# Designing a minibinder against a MarR-type protein

A glycine in a short loop of this target, an HTH MarR-type domain-containing protein, leaves the backbone open to hydrogen bonding with a partner. Here that partner is an 84-residue helical minibinder.

Target sequence: MSVGSATATDLVHQIFDLQRTLRCVVTAHMARVPDVGMAVQGVMRFIGEGETRATHLATRLGVSAPVLSRHISELEELGFVVRRPDPADGRAQLLALTEKGSAKLREFEEQRSVRLRDYLADWSEADALEASQVINKLTESLKDSIRATAAGSITTNQTA

Starting binder: SPLEGYTEEEVLEITEAAGEKLAQIPNIDADIEQLMKEGKSQEEVIEIMKKRVEEKYEGEFDPPTMAVLLLQLRDLVIQYFAYQ

Here is the predicted structure of the unmutated complex.
């Protein structure tokens, strides 16, 4: 049985409400405890994933080069990140986490897990697993739609 | 198109980055709702919010991220008018 129109309309409304609520949660955290770590966590997370080049890192974070440079300098001062010359291109800089930086990134990740568990304090493990499965299914369906749209855009641009 | 010339992977990265930045703009939902309560039209709210973001974040985002973010902001305003 396919999704009925009334159900689809309700889902669209609920997705909008969830997106709005998530933005409010982020805003509340920034307003009460301005978390210097949100920008810093993003920088550290991508470097920890293996992103060693500042230009691609800036793109992934969506920040201008001057903003990224400031964040990297702050992380260097704190002892979390180092710059190394790229052995393949002496003019390029490679980024790496220090041992202290890696430990700090793990701390950030643990804090995020604790916070989520607090939000879900009334949930059972079974409820959380079910929500994870449903959200993943929805997320994958939307990703497939995005890929189809991007592929269509690329094809259209080529014919133009 | 602000995404012309980017690979599929780059498009996804830019779109994700734009969404994350939009989510971090303080009070964006409340500001949209307030302008709607003031009787502004959909077009007026889009233009006002676009100008506020452009002015506040001048030089902060890389150009393709800002461009996509503004499109996402436009879509958010449209959603508010459609689902109120």
């Amino acid at each position: 049985m396919s999704v009925g129109s009334a159900t689809a309309t309700d889902l669209v409304h609920q997705i909008f409400d969830l997106q709005r609520t998530l933005r409010c949660v982020v805003t509340a955290h920034m307003a009460r405890v301005p978390d210097v770590g949100m920008a810093v966590q993003g920088v550290m997370r991508f470097i920890g994933e293996g992103e060693t080049r500042a230009t691609h890192l800036a793109t992934r974070l969506g920040v201008s080069a001057p903003v990224l440079s400031r964040h990297i300098s702050e992380l260097e001062e704190l002892g979390f990140v180092v710059r190394r010359p790229d052995p393949a291109d002496g003019r390029a800089q490679l980024l790496a986490l220090t041992e202290k930086g890696s430990a700090k990134l793990r701390e950030f990740e643990e804090q995020r897990s604790v916070r989520l568990r607090d939000y879900l304090a009334d949930w059972s493990e079974a409820d959380a697993l079910e929500a994870s499965q449903v959200i993943n299914k929805l997320t994958e369906s939307l990703k497939d739609s995005i890929r189809a749209t991007a592929a269509g855009s690329i094809t259209t641009n080529q014919t133009a | 198109s602000p995404l012309e010339g980017y690979t599929e992977e780059e498009v996804l990265e830019i779109t994700e980055a734009a969404g994350e930045k939009l989510a971090q703009i303080p009070n964006i939902d409340a500001d949209i709702e307030q302008l709607m309560k003031e009787g502004k039209s959909q077009e007026e709210v889009i233009e006002i919010m676009k100008k506020r973001v452009e002015e506040k974040y001048e030089g902060e985002f890389d150009p393709p991220t800002m461009a996509v973010l503004l499109l996402q902001l436009r879509d958010l305003v449209i959603q508010y008018f459609a689902y109120q």

All structures and outcomes below are computational predictions, plausible but not verified by experiment.

Target residues are always marked as such, and all others belong to the binder. At the start, the backbones of loop residues 59, 60 and 62 hydrogen-bond to target G62 and S64. Helix 4 lies against target V12, F16 and R23, while D29 and E33 in helix 2 form salt bridges with target R23 and R20, respectively. Each candidate is made from the incumbent, the best design so far, and compared with it.

## E8Q + L22K + E33R + Y80E

This candidate ranks far worse, and the model cannot place it reliably. E33R puts a positive charge where a salt bridge to target R20 stood, and Y80E removes the ring resting on target F16. Either could matter more than the mutations at E8 and L22, which only graze the target.

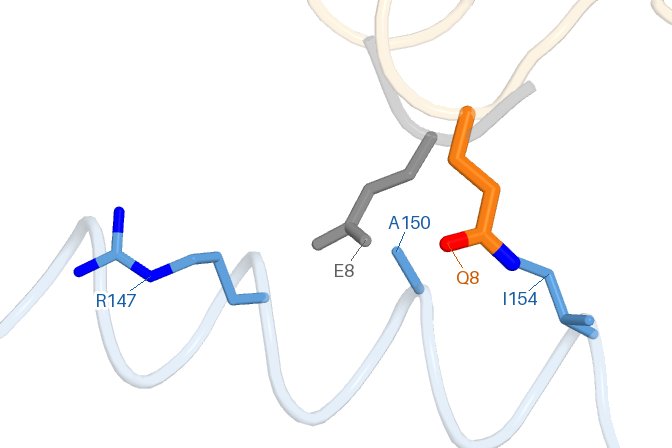
E8Q laid onto the earlier pose near target R147, A150 and I154, with the old side chain gray, the new one orange and target residues blue. Throughout, dashed lines are the polar contacts of just the one model drawn; some don't hold up in repeat predictions, and the text doesn't count them.

## A17I + E33R

The pair is predicted to bind much more weakly, with no dependable pose. A17 in helix 1 sits just off target residues 59–62, where a branched isoleucine may not fit. The charge reversal facing target R20 is an equally plausible cause.

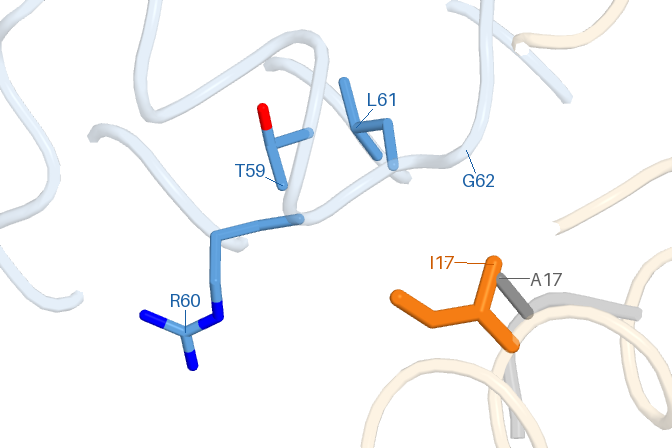
A17I beside target T59, R60, L61 and G62.

## L12A + Q24M + D62E + L76V

A weaker binder is expected. A12 loses leucine's light touch on target I146, and M24 leaves target M38. E62 keeps the backbone bond to target G62, and V76 still meets target R23. Y80 loses its hydrogen bond to target R20, and a new salt bridge from E60 to target R70 apparently does not compensate.

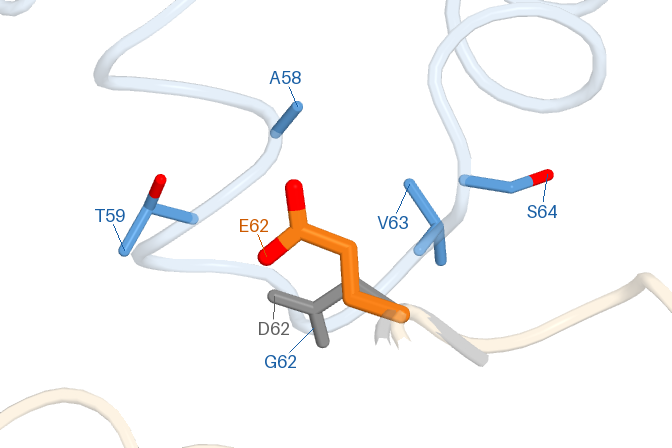
D62E with target T59, G62, V63 and S64.

## D62T + Q79I

These mutations rank far worse and leave the binding position uncertain. D62 lies against target G62 in the incumbent, and Q79 against target F16. Both replacements branch close to the backbone, which may be awkward here, but their effects cannot be separated.

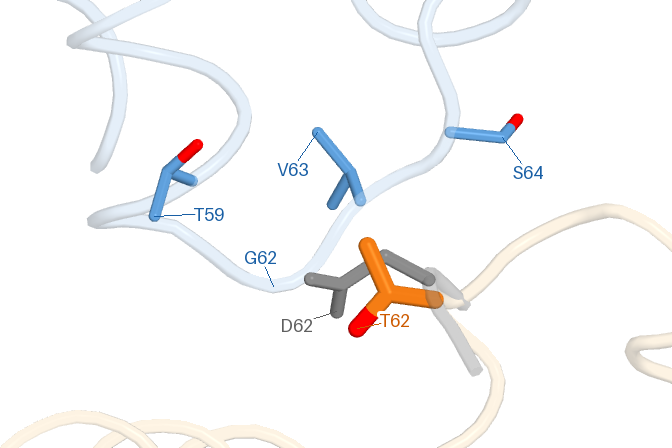
D62T near target T59, G62, V63 and S64.

## A17M + P26K

Much weaker binding is predicted, again without a reliable pose. Methionine may crowd the space between position 17 and target residues 59–62. P26 only brushes target T27, but its rigid ring could help shape the loop after helix 1.

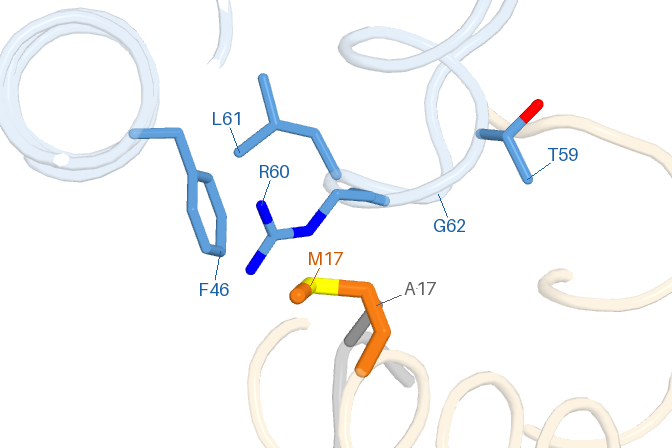
A17M near target F46, R60, L61 and G62.

## F61S + D62M

The candidate ranks far worse, and no convincing complex emerges. D62 bonds to target G62 through its backbone, which methionine could also do. F61 makes little contact with the target, but its ring may brace the binder's loop in a way serine cannot.

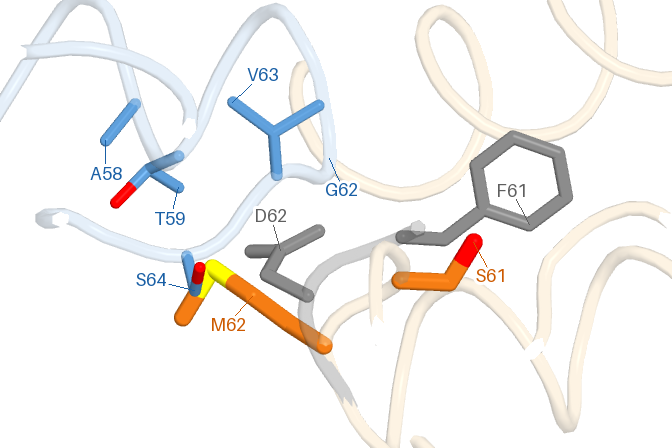
F61S and D62M opposite target G62, V63 and S64.

## K21R + E33Q + Y80L + Y83W

This set is expected to be a much weaker binder, with its placement unresolved. K21R conserves charge near target L61, but E33Q removes the acid paired with target R20. Both tyrosines on target F16 are also replaced, possibly spoiling the fit of helix 4.

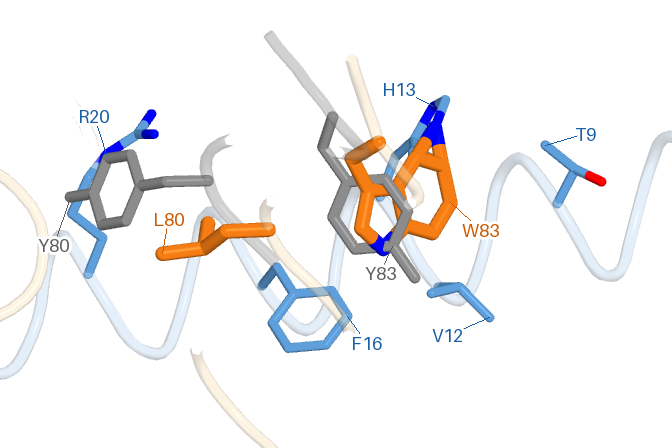
Y80L and Y83W around target V12, F16 and R20.

## G59Q + E60G

The result ranks worse. G60 preserves the backbone pairing with target S64, but Q59 loses the hydrogen bond that glycine made to the same residue. Glycine can adopt backbone angles that other residues resist, which may be what position 59 needs.

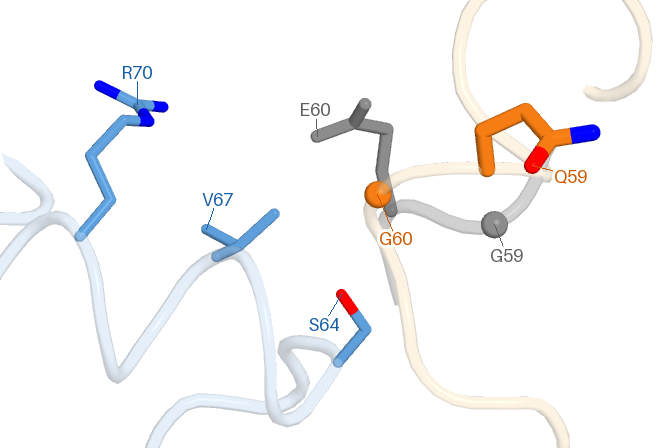
G59Q and E60G near target S64, V67 and R70.

## G59V + F61P + L76I + Y83G

Predicted binding is far weaker, and the pose is unreliable. Valine and proline restrict the loop that meets target S64. In helix 4, L76I reshapes the side chain facing target R23, and Y83G removes the ring covering target V12 and F16. Any of these could contribute.

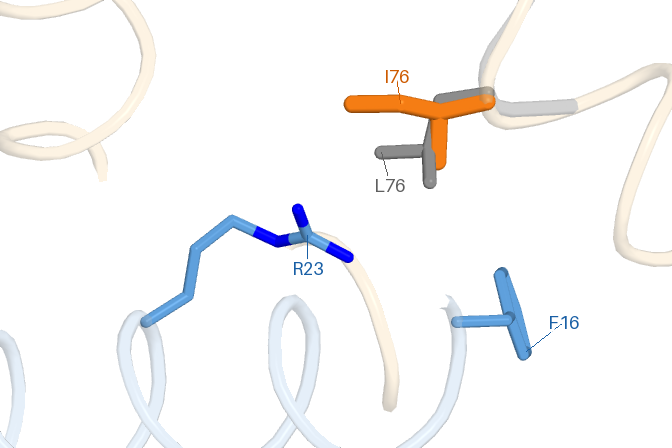
L76I laid onto the earlier pose beside target F16 and R23.

## I25T + Y80G

This pair ranks far worse and finds no trustworthy pose. I25 only skims target T27, whereas Y80 rests on target F16 and hydrogen-bonds to target R20. Glycine offers neither contact and tends to destabilize helices, making Y80G the likelier cause.

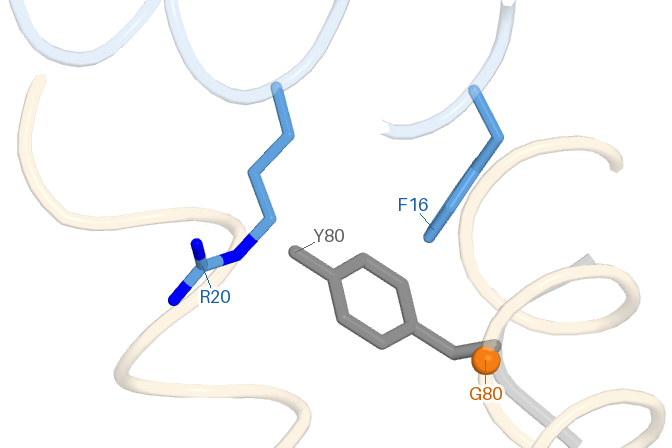
Y80G laid onto the earlier pose beside target F16 and R20.

## E16L + Q24L + E60Y + D62I

The candidate is predicted to bind more tightly and becomes the incumbent, carrying all four mutations forward. Y60 keeps the backbone pairing with target S64, lays its ring against target V63 and V67, and hydrogen-bonds to target H71. I62 retains the bond to target G62, and L24 offers a nonpolar partner to target M38.

L16 only grazes target K143, but nearby L12 now packs against target K143 and R147, and T15 against target I146. Hydrogen bonds from E13 to target H56 and from Y80 to target R20 disappear. Broader nonpolar contact probably outweighs those losses, though no single mutation can take the credit.

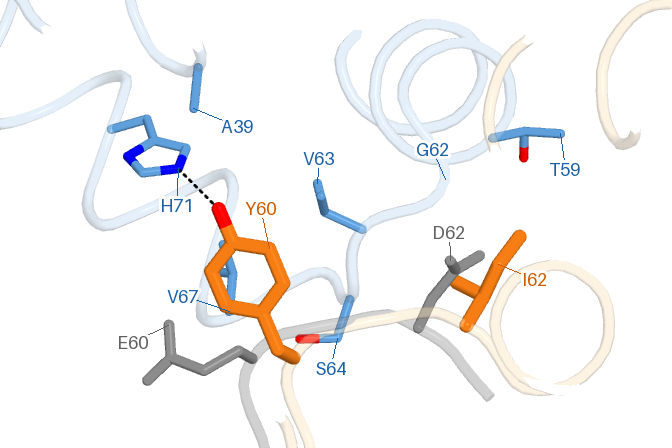
E60Y and D62I with target G62, V63, S64, V67 and H71.

## L24M + K50V + I62M + A82K

The ranking is essentially unchanged, so the incumbent stays. M24 still meets target M38, and M62 keeps the backbone bond while also reaching target T59 and V63. Positions 50 and 82 remain off the interface, and L12 loses target R147. Methionine at 62 appears tolerable in this setting, so it need not explain the earlier result with F61S.

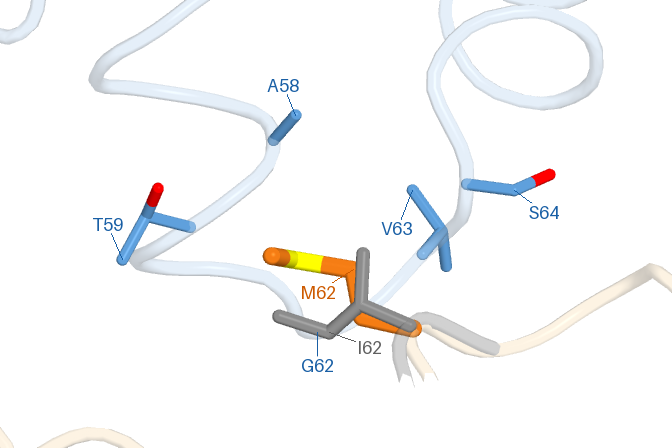
I62M against target T59, G62 and V63.

## E9L + L12I + E13S + E33A

A much weaker binder is expected. L9 cannot form the salt bridge E9 made with target R147, and I12 touches that arginine but loses target K143 and I146. Positions 13 and 33 have only faint contacts in the incumbent, so a looser grip by helix 1 is the likeliest explanation.

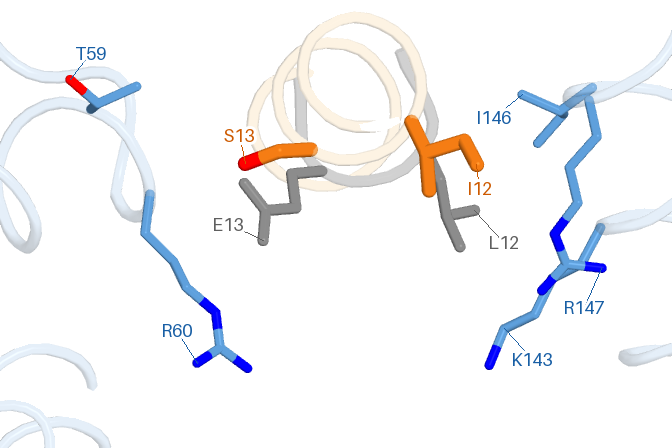
L12I and E13S with target R60, K143, I146 and R147.

## A17L + E20D + I62T + L76Q

This combination ranks far worse. D20 keeps its charge but loses the salt bridge to target R45, probably because aspartate is shorter. L17 now presses against target L61 and G62, though added contact need not mean a good fit. T62 and Q76 keep their contacts with target G62 and R23, but with more polar side chains.

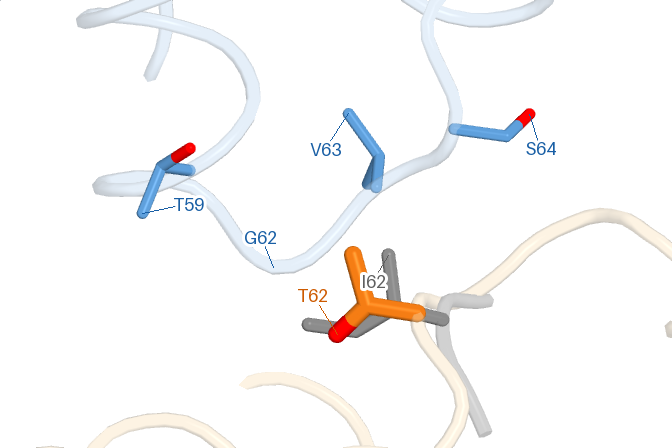
I62T beside target T59, G62, V63 and S64.

## E9I + L16M + E20R + F61Y

The model predicts weaker binding. Salt bridges from E9 to target R147 and from E20 to target R45 both vanish. The binder's new R20 instead finds target F46 and the backbone of target R60, and Y61 packs against target V63, while M16 stays peripheral. The new contacts seem a poor trade for the charge pairs.

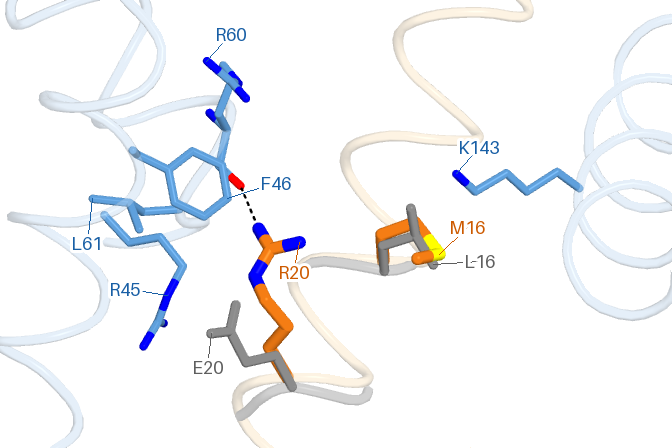
E20R and L16M with target R45, F46, R60 and K143.

## T15Y + K21N

The pair ranks better, and both mutations enter the new incumbent. Y15 keeps the contact with target I146, offering it a broader, aromatic surface. N21 hydrogen-bonds to the backbone of target L61, which K21 only brushed. Lysine made such a bond in two candidates that ranked worse, so the bond alone does not guarantee a gain.

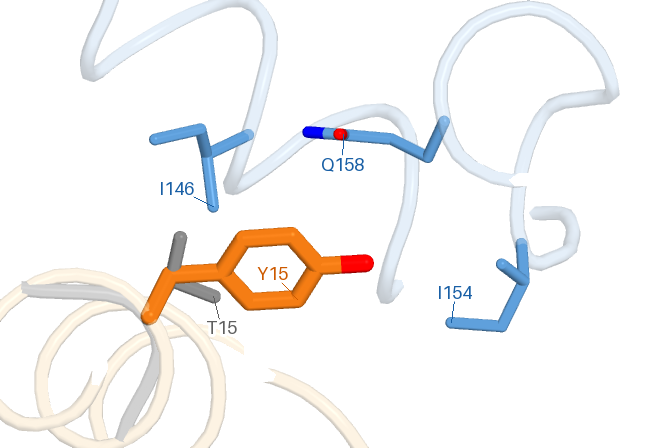
T15Y near target I146, I154 and Q158.

## E9D + L12E + E13D + F61I

This candidate is expected to be a weaker binder. The shorter D9 and D13 lose the glutamates' salt bridges to target R147 and R60. E12 pairs with target R147 instead but gives up target K143. I61 remains marginal, while Y60 loses a hydrogen bond to target S64. Reach appears to matter as well as charge.

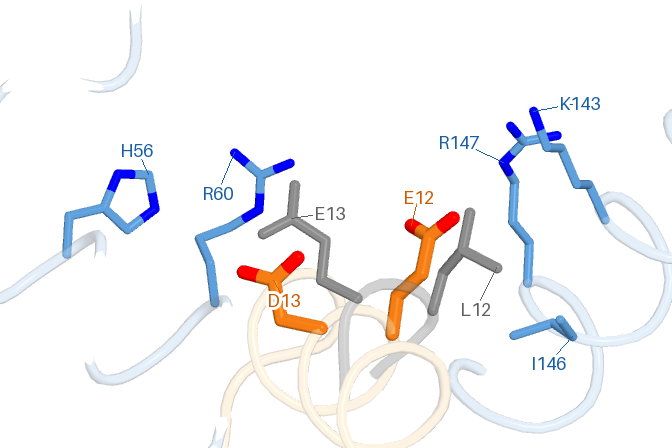
L12E and E13D with target R60, K143, I146 and R147.

## The final design

The best design carries T15Y + E16L + K21N + Q24L + E60Y + D62I. It ranks far better than the start, and its interface is predicted with confidence.

Final binder: SPLEGYTEEEVLEIYLAAGENLALIPNIDADIEQLMKEGKSQEEVIEIMKKRVEEKYEGYFIPPTMAVLLLQLRDLVIQYFAYQ

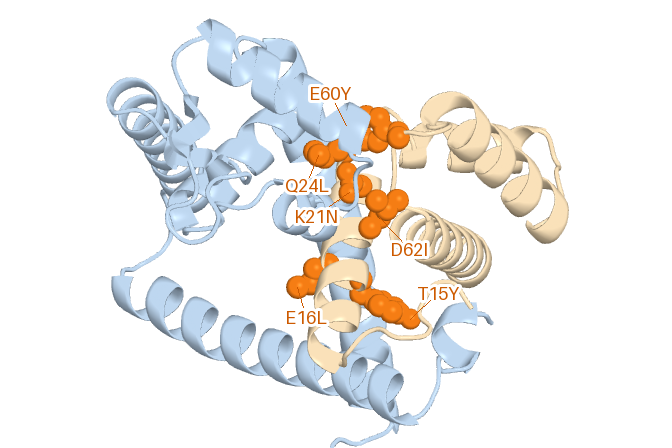
The final complex, with the target pale blue, the binder pale orange and the changed side chains as orange spheres.

## What this target wants

Because mutations came in groups, these preferences are inferences. At the target's loop, the predictions favor backbone hydrogen bonds from positions 59, 60 and 62, with glycine at 59, tyrosine at 60 over target V63 and V67, and isoleucine or methionine at 62.

Along helix 1, they favor glutamates at 9, 13 and 20, long enough to reach target R147, R60 and R45. L12 and Y15 cover target I146, N21 bonds to the backbone of target L61, and leucine or methionine at 24 meets target M38. In helix 2, D29 pairs with target R23. In helix 4, L76, Q79, Y80 and Y83 surround target F16.

The predictions argue against shortening those glutamates or removing their charge, enlarging A17, replacing G59, F61 or E33, and stripping the rings from positions 80 and 83.